The target is acylphosphatase from the Bacteroidota/Chlorobiota group.

Target sequence: MSIVNAKIVVSGSVQGVGYRWFADRIARKHELYGFVENRPDGTVFLEVEGERKAVEECVKDLKTGPRSASVTNVAVEWGPPHHLFIAFKIKA

Starting antibody Fv, with the heavy chain (HC) and light chain (LC) each numbered sequentially: VH: EVQLQESGPSLVKPSQTLSLTCSVTGDSDGGDEWSWIRKFPGNKLEYMGYIDDDGDTTYHPSLKSRISITRDTSKNQHYLQLSSVTTEDTATYYCANGPGDYWGEGTLVTVSA VL: DIVLTQSPATLSVTPGDSVSLSCRASQSVKAYAHWYQQKSHESPRLLIKYLLELDSGIPSRFSGSGSGTDFTLSINSVETEDFGMYFCQQYKSEPHTFGGGTKLEIK

Computed backbone of the complex, before any changes:
Amino acid sequence: MSIVNAKIVVSGSVQGVGYRWFADRIARKHELYGFVENRPDGTVFLEVEGERKAVEECVKDLKTGPRSASVTNVAVEWGPPHHLFIAFKIKA
Amino acid sequence: EVQLQESGPSLVKPSQTLSLTCSVTGDSDGGDEWSWIRKFPGNKLEYMGYIDDDGDTTYHPSLKSRISITRDTSKNQHYLQLSSVTTEDTATYYCANGPGDYWGEGTLVTVSA
Amino acid sequence: DIVLTQSPATLSVTPGDSVSLSCRASQSVKAYAHWYQQKSHESPRLLIKYLLELDSGIPSRFSGSGSGTDFTLSINSVETEDFGMYFCQQYKSEPHTFGGGTKLEIK
């Protein structure tokens, strides 16, 4: 059982489709900490911390996305935990 | 910024169905969780339920047999129906986004014979 | 269901007083809880997110503390515009629930 950090970039038609709220539900379901934000290049960025298996399941859910999204790629950068977060948050 | 406005009848008779509409305007990032919350006389708040982007709903267990939340994305509206109302359903009804980031103005609905 | 118990039910104060409002959860909500203010004839307003983070535009005299099962909303030097109802809410578990509220009123 190990805690990991993951930086996740989701590409596709993923902004303006409720992706950040979807990510919030998924992160809370898997008991993950971190945040999600829209980026100027049209991607959705997440940084999450939690148990490795929970993060892996989160990534699987993110590849599906909400019904209105069209996810073309989910890039994951794994790393050691930094213990930065006390909740999962949606950044404006 | 998101603005929400409730509309519907202010008086409903017992045993009828309460129907309310929430109209959403403004820039909401295209999709959100849309919720209904009510405030009873005596200042008690109850989170009734919500509908998400996929059209999936989650309802308060005590209301599950009587509540329906639906949406029309083309009109930017979502709807509350509460069947078989009693005087105990008299409350101010609010639509809201997510857990309560933005709230509508609220509409008082009185259930009375 | 996670029950939120707010105390006191009513708090009578003079402008300039500093106050603390309590919310206690029947189970840990971690940080998935908010504080709302509702003034007379207005809709609720989000005040503090995640128990600790002031929402945009909220005066710095408001602050939140606590986590898990015990949370506090503090107002340093109450102003006349602060009188009204205050509610805590958890959304860690469904159904999402609210506390019973604390009425902050002028003495």

All structures and binding outcomes described here are computational predictions, not measurements.

The first variant carries LC E53D, in CDR-L2, and ranks better than the starting design. The start has no reliable pose, whereas the variant docks with LC D53 in a salt bridge to target K89. The shorter side chain may place its carboxylate better for that lysine, though there are no earlier contacts to compare. This variant becomes the reference.

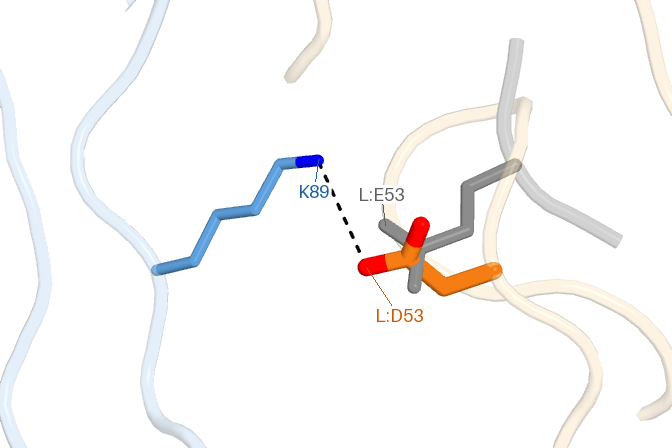
LC E53D beside target K89, with the old side chain in gray, the new one in orange and target residues in blue. Only one of the repeated predictions is pictured each time, with dashes for its possible hydrogen bonds; the text goes by what most predictions agree on, which may be fewer bonds.

With LC Y32S and LC Y50R together, predicted binding is greatly reduced. In the reference, LC Y32 (CDR-L1) rests against target R28 and A87 and hydrogen bonds to the F88 backbone. LC Y50 (CDR-L2) lies along target K89 and hydrogen bonds to the I90 backbone. The variant cannot be placed with confidence. Serine lacks tyrosine's reach and arginine may be repelled by K89, but the two effects cannot be separated. Both tyrosines stay.

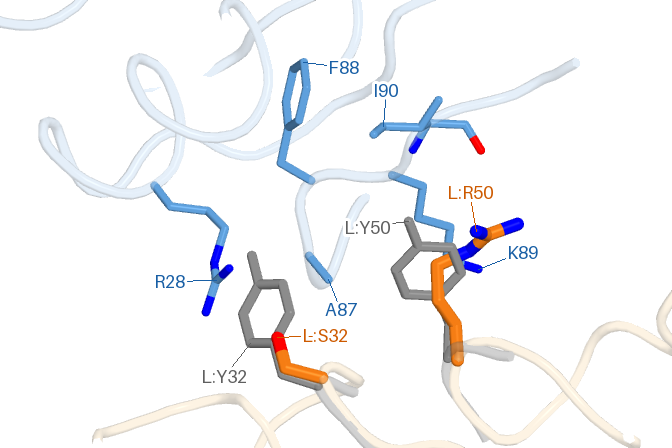
LC Y32S and LC Y50R laid onto the reference pose, with target R28, A87, F88, K89 and I90.

The pairing of HC G30D with LC Y91I is predicted to be advantageous. In CDR-H1, HC G30 only grazes the target's G16–G18 loop, while the aspartate packs against target R20 and forms a salt bridge with it. In CDR-L3, LC I91 gives up the tyrosine's packing on target R28 but keeps its own backbone hydrogen bond to that residue.

The contacts around them also shift. HC E33 gains packing on target W21, and HC D54 packs against target R67 and bonds to its backbone. HC D29 loses a backbone hydrogen bond to target G18, and HC D32 loses its packing on target W21 and its salt bridge to R25. The new charge pair is a plausible contributor, but neither substitution is tested alone. Both enter the reference.

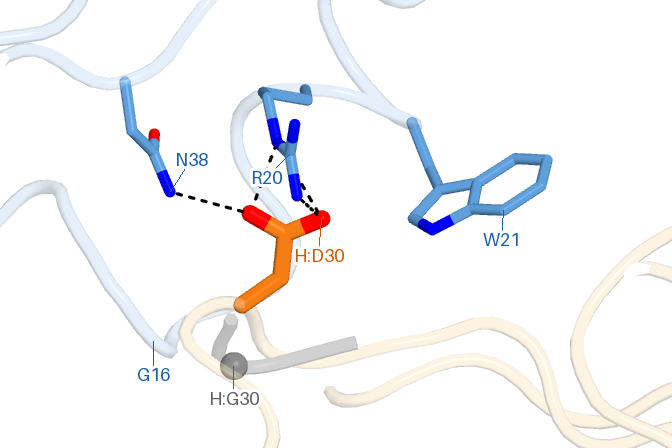
HC G30D with target G16, R20, W21 and N38, the old binder laid onto the new pose.

Combining LC Y32F and LC Y50E gives a variant expected to be a much weaker binder. No dependable pose remains. Phenylalanine keeps the ring that meets target R28 and A87 but has no hydroxyl for the F88 backbone. Glutamate could complement target K89, yet it removes the ring that lies along that lysine. Either change or both could be responsible, and neither is kept.

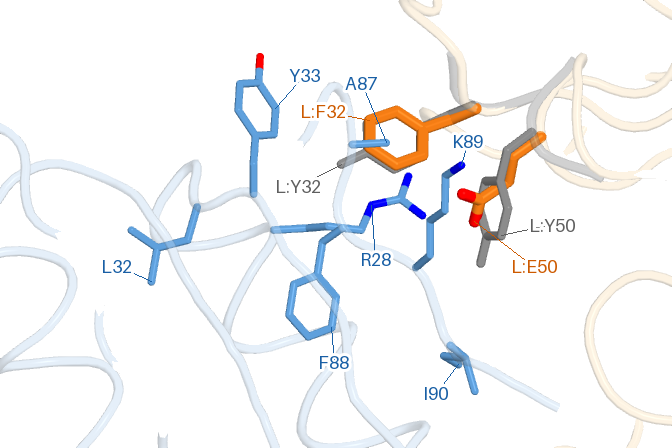
LC Y32F and LC Y50E laid onto the reference pose, near target R28, A87, F88, K89 and I90.

LC K30R leaves predicted binding essentially unchanged. The CDR-L1 lysine skims target Y33, and arginine packs against it, as a flat guanidinium group often does with an aromatic ring. The closer contact brings no evident benefit, so the reference is retained.

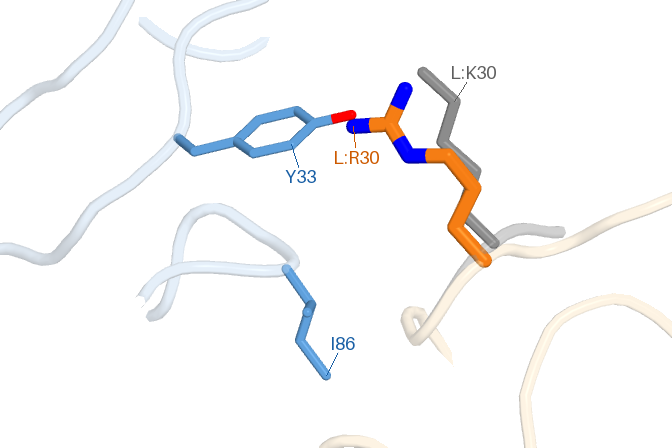
LC K30R with target Y33 and I86.

LC Y32W ranks worse. The tyrosine's contacts with target R28, A87 and the F88 backbone are gone, and the binder adopts a different pose, with tryptophan against target Y33 and G50. The larger ring, lacking the hydroxyl, probably cannot reproduce the tyrosine's fit. The substitution is dropped.

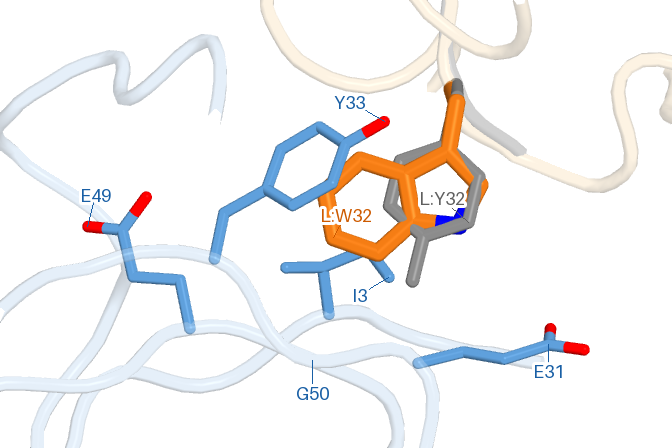
LC Y32W near target E31, Y33, E49 and G50, the old binder laid onto the new pose.

HC D32N is predicted to be tolerated, with no gain. The aspartate makes only glancing contact with target G18 and W21, while asparagine hydrogen bonds to W21. An extra hydrogen bond may do little more than replace one to water, and the reference keeps the aspartate.

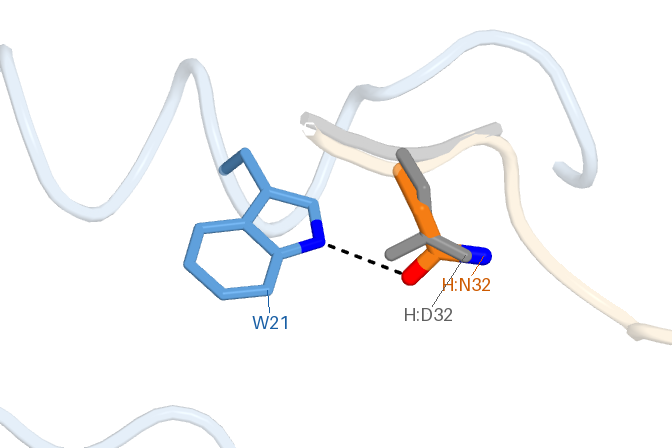
HC D32N with target W21.

A variant with HC D29F and LC D53Y ranks about the same as the reference. HC D29 brushes target Q15, G16, R20 and N38, whereas phenylalanine finds no lasting contact. LC Y53 gives up the salt bridge to target K89 and, in a different pose, packs against target I3 and P81 and bonds to the I3 backbone. Because the binder has moved, the tie says little about the value of that salt bridge in the original pose. Neither substitution is carried forward.

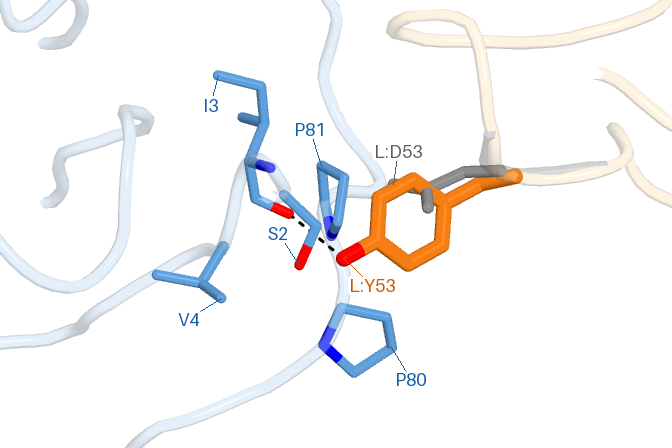
LC D53Y near target S2, I3, V4, P80 and P81, the old binder laid onto the new pose.

LC K30E is expected to help. Glutamate turns the lysine's marginal contact with target Y33 into a hydrogen bond. A carboxylate is a good acceptor for a tyrosine hydroxyl, and negative charge may also suit this basic face of the target. Both ideas fit the lack of improvement with arginine. LC E30 joins the reference.

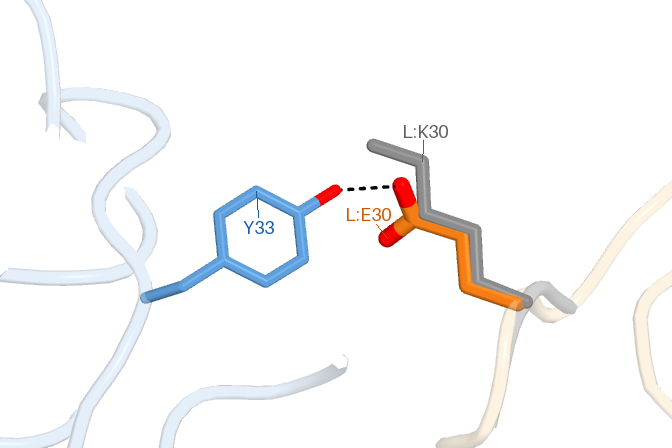
LC K30E with target Y33.

For HC G98L, in CDR-H3, predicted binding is about the same. Leucine, like glycine, sits at the very edge of target W21, so the added bulk yields no real packing. HC E33 loses its salt bridge to target R25 without an apparent net cost. Glycine is retained.

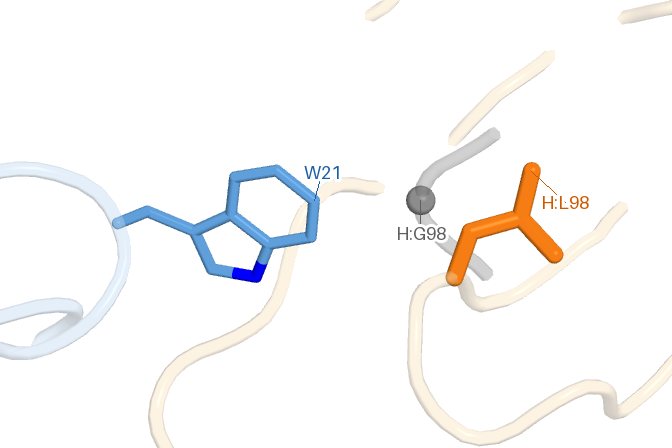
HC G98L with target W21.

HC D30E is predicted to be neutral. The aspartate forms a salt bridge with target R20, and its backbone hydrogen bonds to target W21. Glutamate no longer makes the backbone bond, but keeps the salt bridge, packs against R20 and hydrogen bonds to target N38. The shared negative charge seems to matter more than side-chain length, and the reference is unchanged.

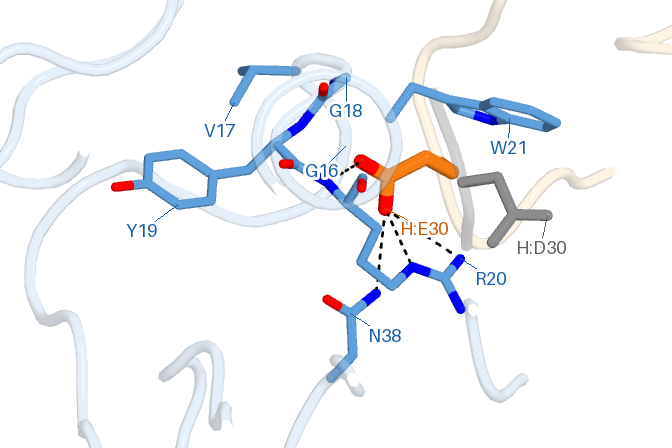
HC D30E with the target's G16–W21 segment and N38.

With HC E33P, predicted binding is improved. The glutamate packs against target W21 and pairs with R25. Proline keeps the packing and loses the salt bridge, while HC D30 gains a hydrogen bond to target N38. Proline's nonpolar ring suits a tryptophan surface, and its restricted backbone may steady CDR-H1. As HC G98L also suggests, this salt bridge appears dispensable. The variant becomes the reference.

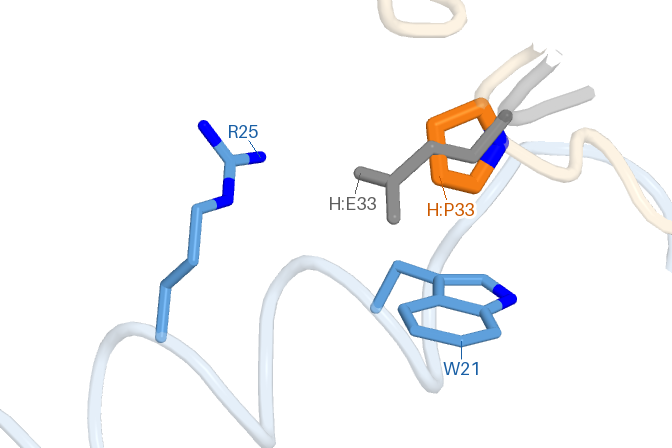
HC E33P with target W21 and R25.

LC L54R ranks level with the reference. Neither leucine nor arginine holds a contact with the target from this CDR-L2 position, which probably explains why so large a chemical change has so little effect. It is not adopted.

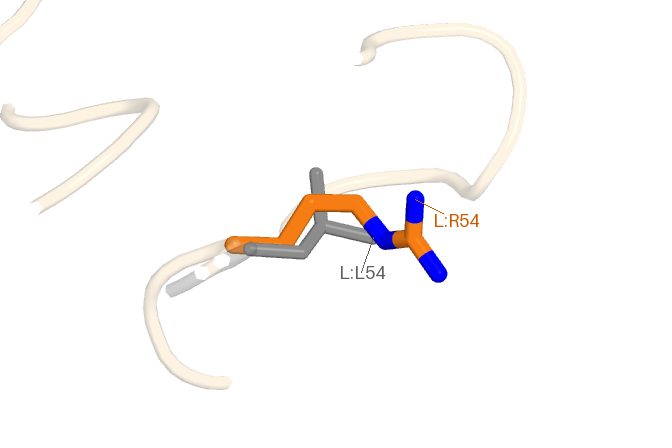
LC L54R, with no target residue close enough to be drawn.

LC L51M is predicted to be tolerated, without improving on the reference. Although the position adjoins LC Y50, neither of these nonpolar side chains engages the target consistently. Leucine stays.

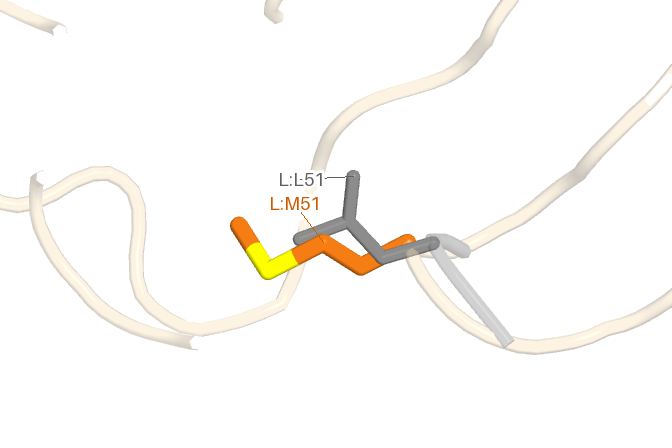
LC L51M, with no target residue near enough to show.

The variant carrying LC A33L and LC H96Y is expected to be a stronger binder. LC position 33, in CDR-L1, has no sustained target contact with either side chain. In CDR-L3, LC H96 has none either, and tyrosine only just reaches target W21 and R25.

The larger changes occur elsewhere: HC D53 packs against target G18, HC D54 packs against target P66, and LC E94 forms a salt bridge with target R25, while HC D30 loses its bond to target N38. The bulkier residues may adjust how the loops sit, but the benefit cannot be assigned to either alone. Both pass into the reference.

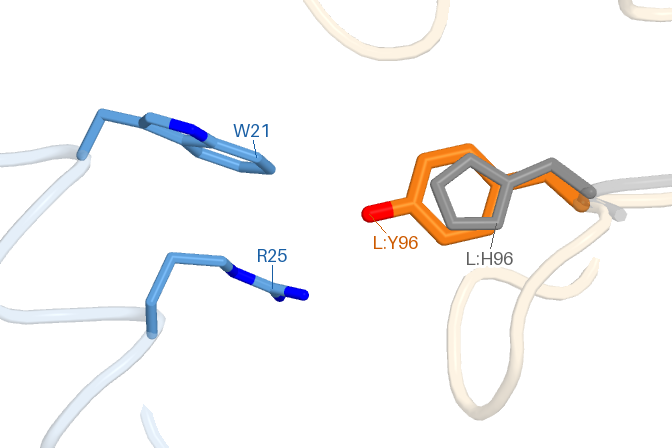
LC H96Y with target W21 and R25.

LC Y32L is expected to hurt. Leucine still packs against target R28 and A87, but cannot hydrogen bond to the F88 backbone. HC D53 also loses its packing on target G18, and new contacts from HC D30 to target G18, R20 and N38 do not compensate. Every replacement tried for LC Y32 lacks its ring-mounted hydroxyl, which suggests that the site needs packing and a well-placed hydrogen bond together. The tyrosine is kept.

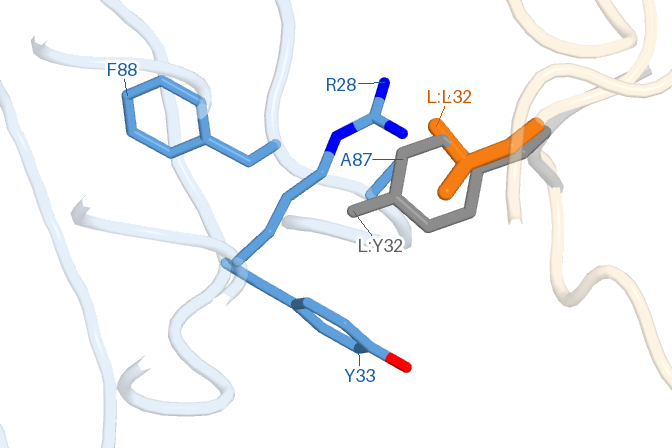
LC Y32L with target R28, Y33, A87 and F88.

LC A31M is predicted to be damaging. Both alanine and methionine pack against target I86 from CDR-L1, so the longer side chain finds no new partner, and HC D53 loses its packing on target G18. Methionine may nudge the binder out of position, though the local contacts do not explain the result. The reference keeps alanine.

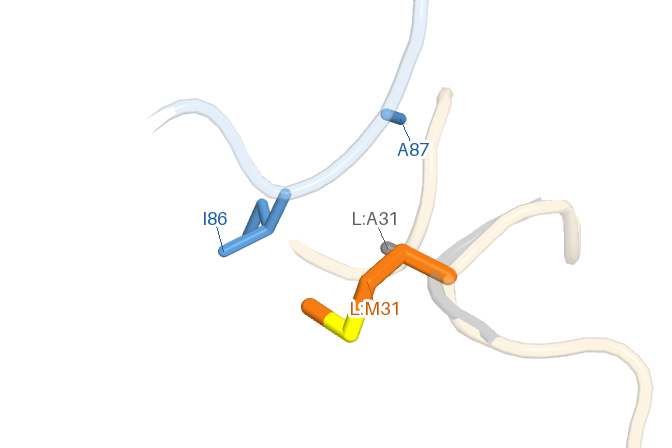
LC A31M with target I86 and A87.

The best design overall carries HC G30D and E33P with LC K30E, A33L, E53D, Y91I and H96Y. It ranks far better than the start and has a confidently predicted interface.

Final sequence: VH: EVQLQESGPSLVKPSQTLSLTCSVTGDSDDGDPWSWIRKFPGNKLEYMGYIDDDGDTTYHPSLKSRISITRDTSKNQHYLQLSSVTTEDTATYYCANGPGDYWGEGTLVTVSA VL: DIVLTQSPATLSVTPGDSVSLSCRASQSVEAYLHWYQQKSHESPRLLIKYLLDLDSGIPSRFSGSGSGTDFTLSINSVETEDFGMYFCQQIKSEPYTFGGGTKLEIK

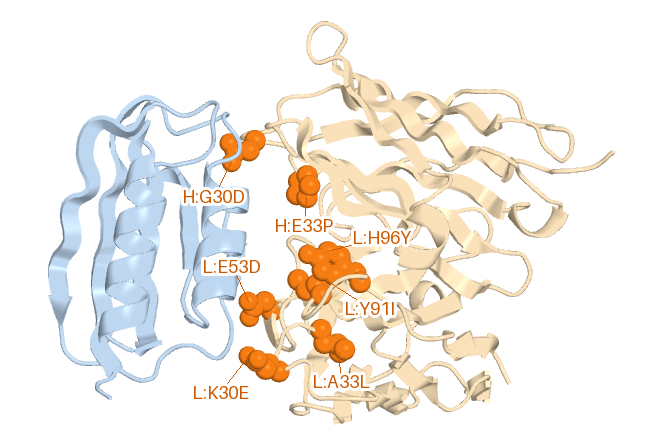
The whole final complex, with the target in pale blue, the binder in pale orange and the side chains that differ from the start as orange spheres.

The predictions favor a binder that meets this target's basic side chains with acids: HC D30 at target R20, HC D56 at R67, LC E94 at R25 and LC D53 at K89. Aspartate and glutamate do about equally well at HC 30, while aspartate is preferred to glutamate at LC 53. An acid is also favored at LC 30, as a hydrogen-bond partner for target Y33.

Tyrosines at LC 32 and LC 50 pack against target R28, A87 and K89 while bonding to the backbone of F88 and I90. The evidence is strongest for LC Y32, since LC Y50 is only ever changed alongside it. Target W21 is covered by HC D32, P33 and Y50, with proline favored over glutamate at HC 33. HC D53 and D54 hold the target loops at V17–G18 and P66–R67, and the backbone of LC I91 and K92 bonds to target R28. LC L33 and Y96 are favored as a pair despite making little direct contact.

The predictions argue against replacing LC Y32, even with another aromatic or nonpolar residue, and against enlarging LC A31 to methionine beside target I86. Little is expected from the substitutions tried at LC 51, LC 54 and HC 98, which make little or no contact with the target.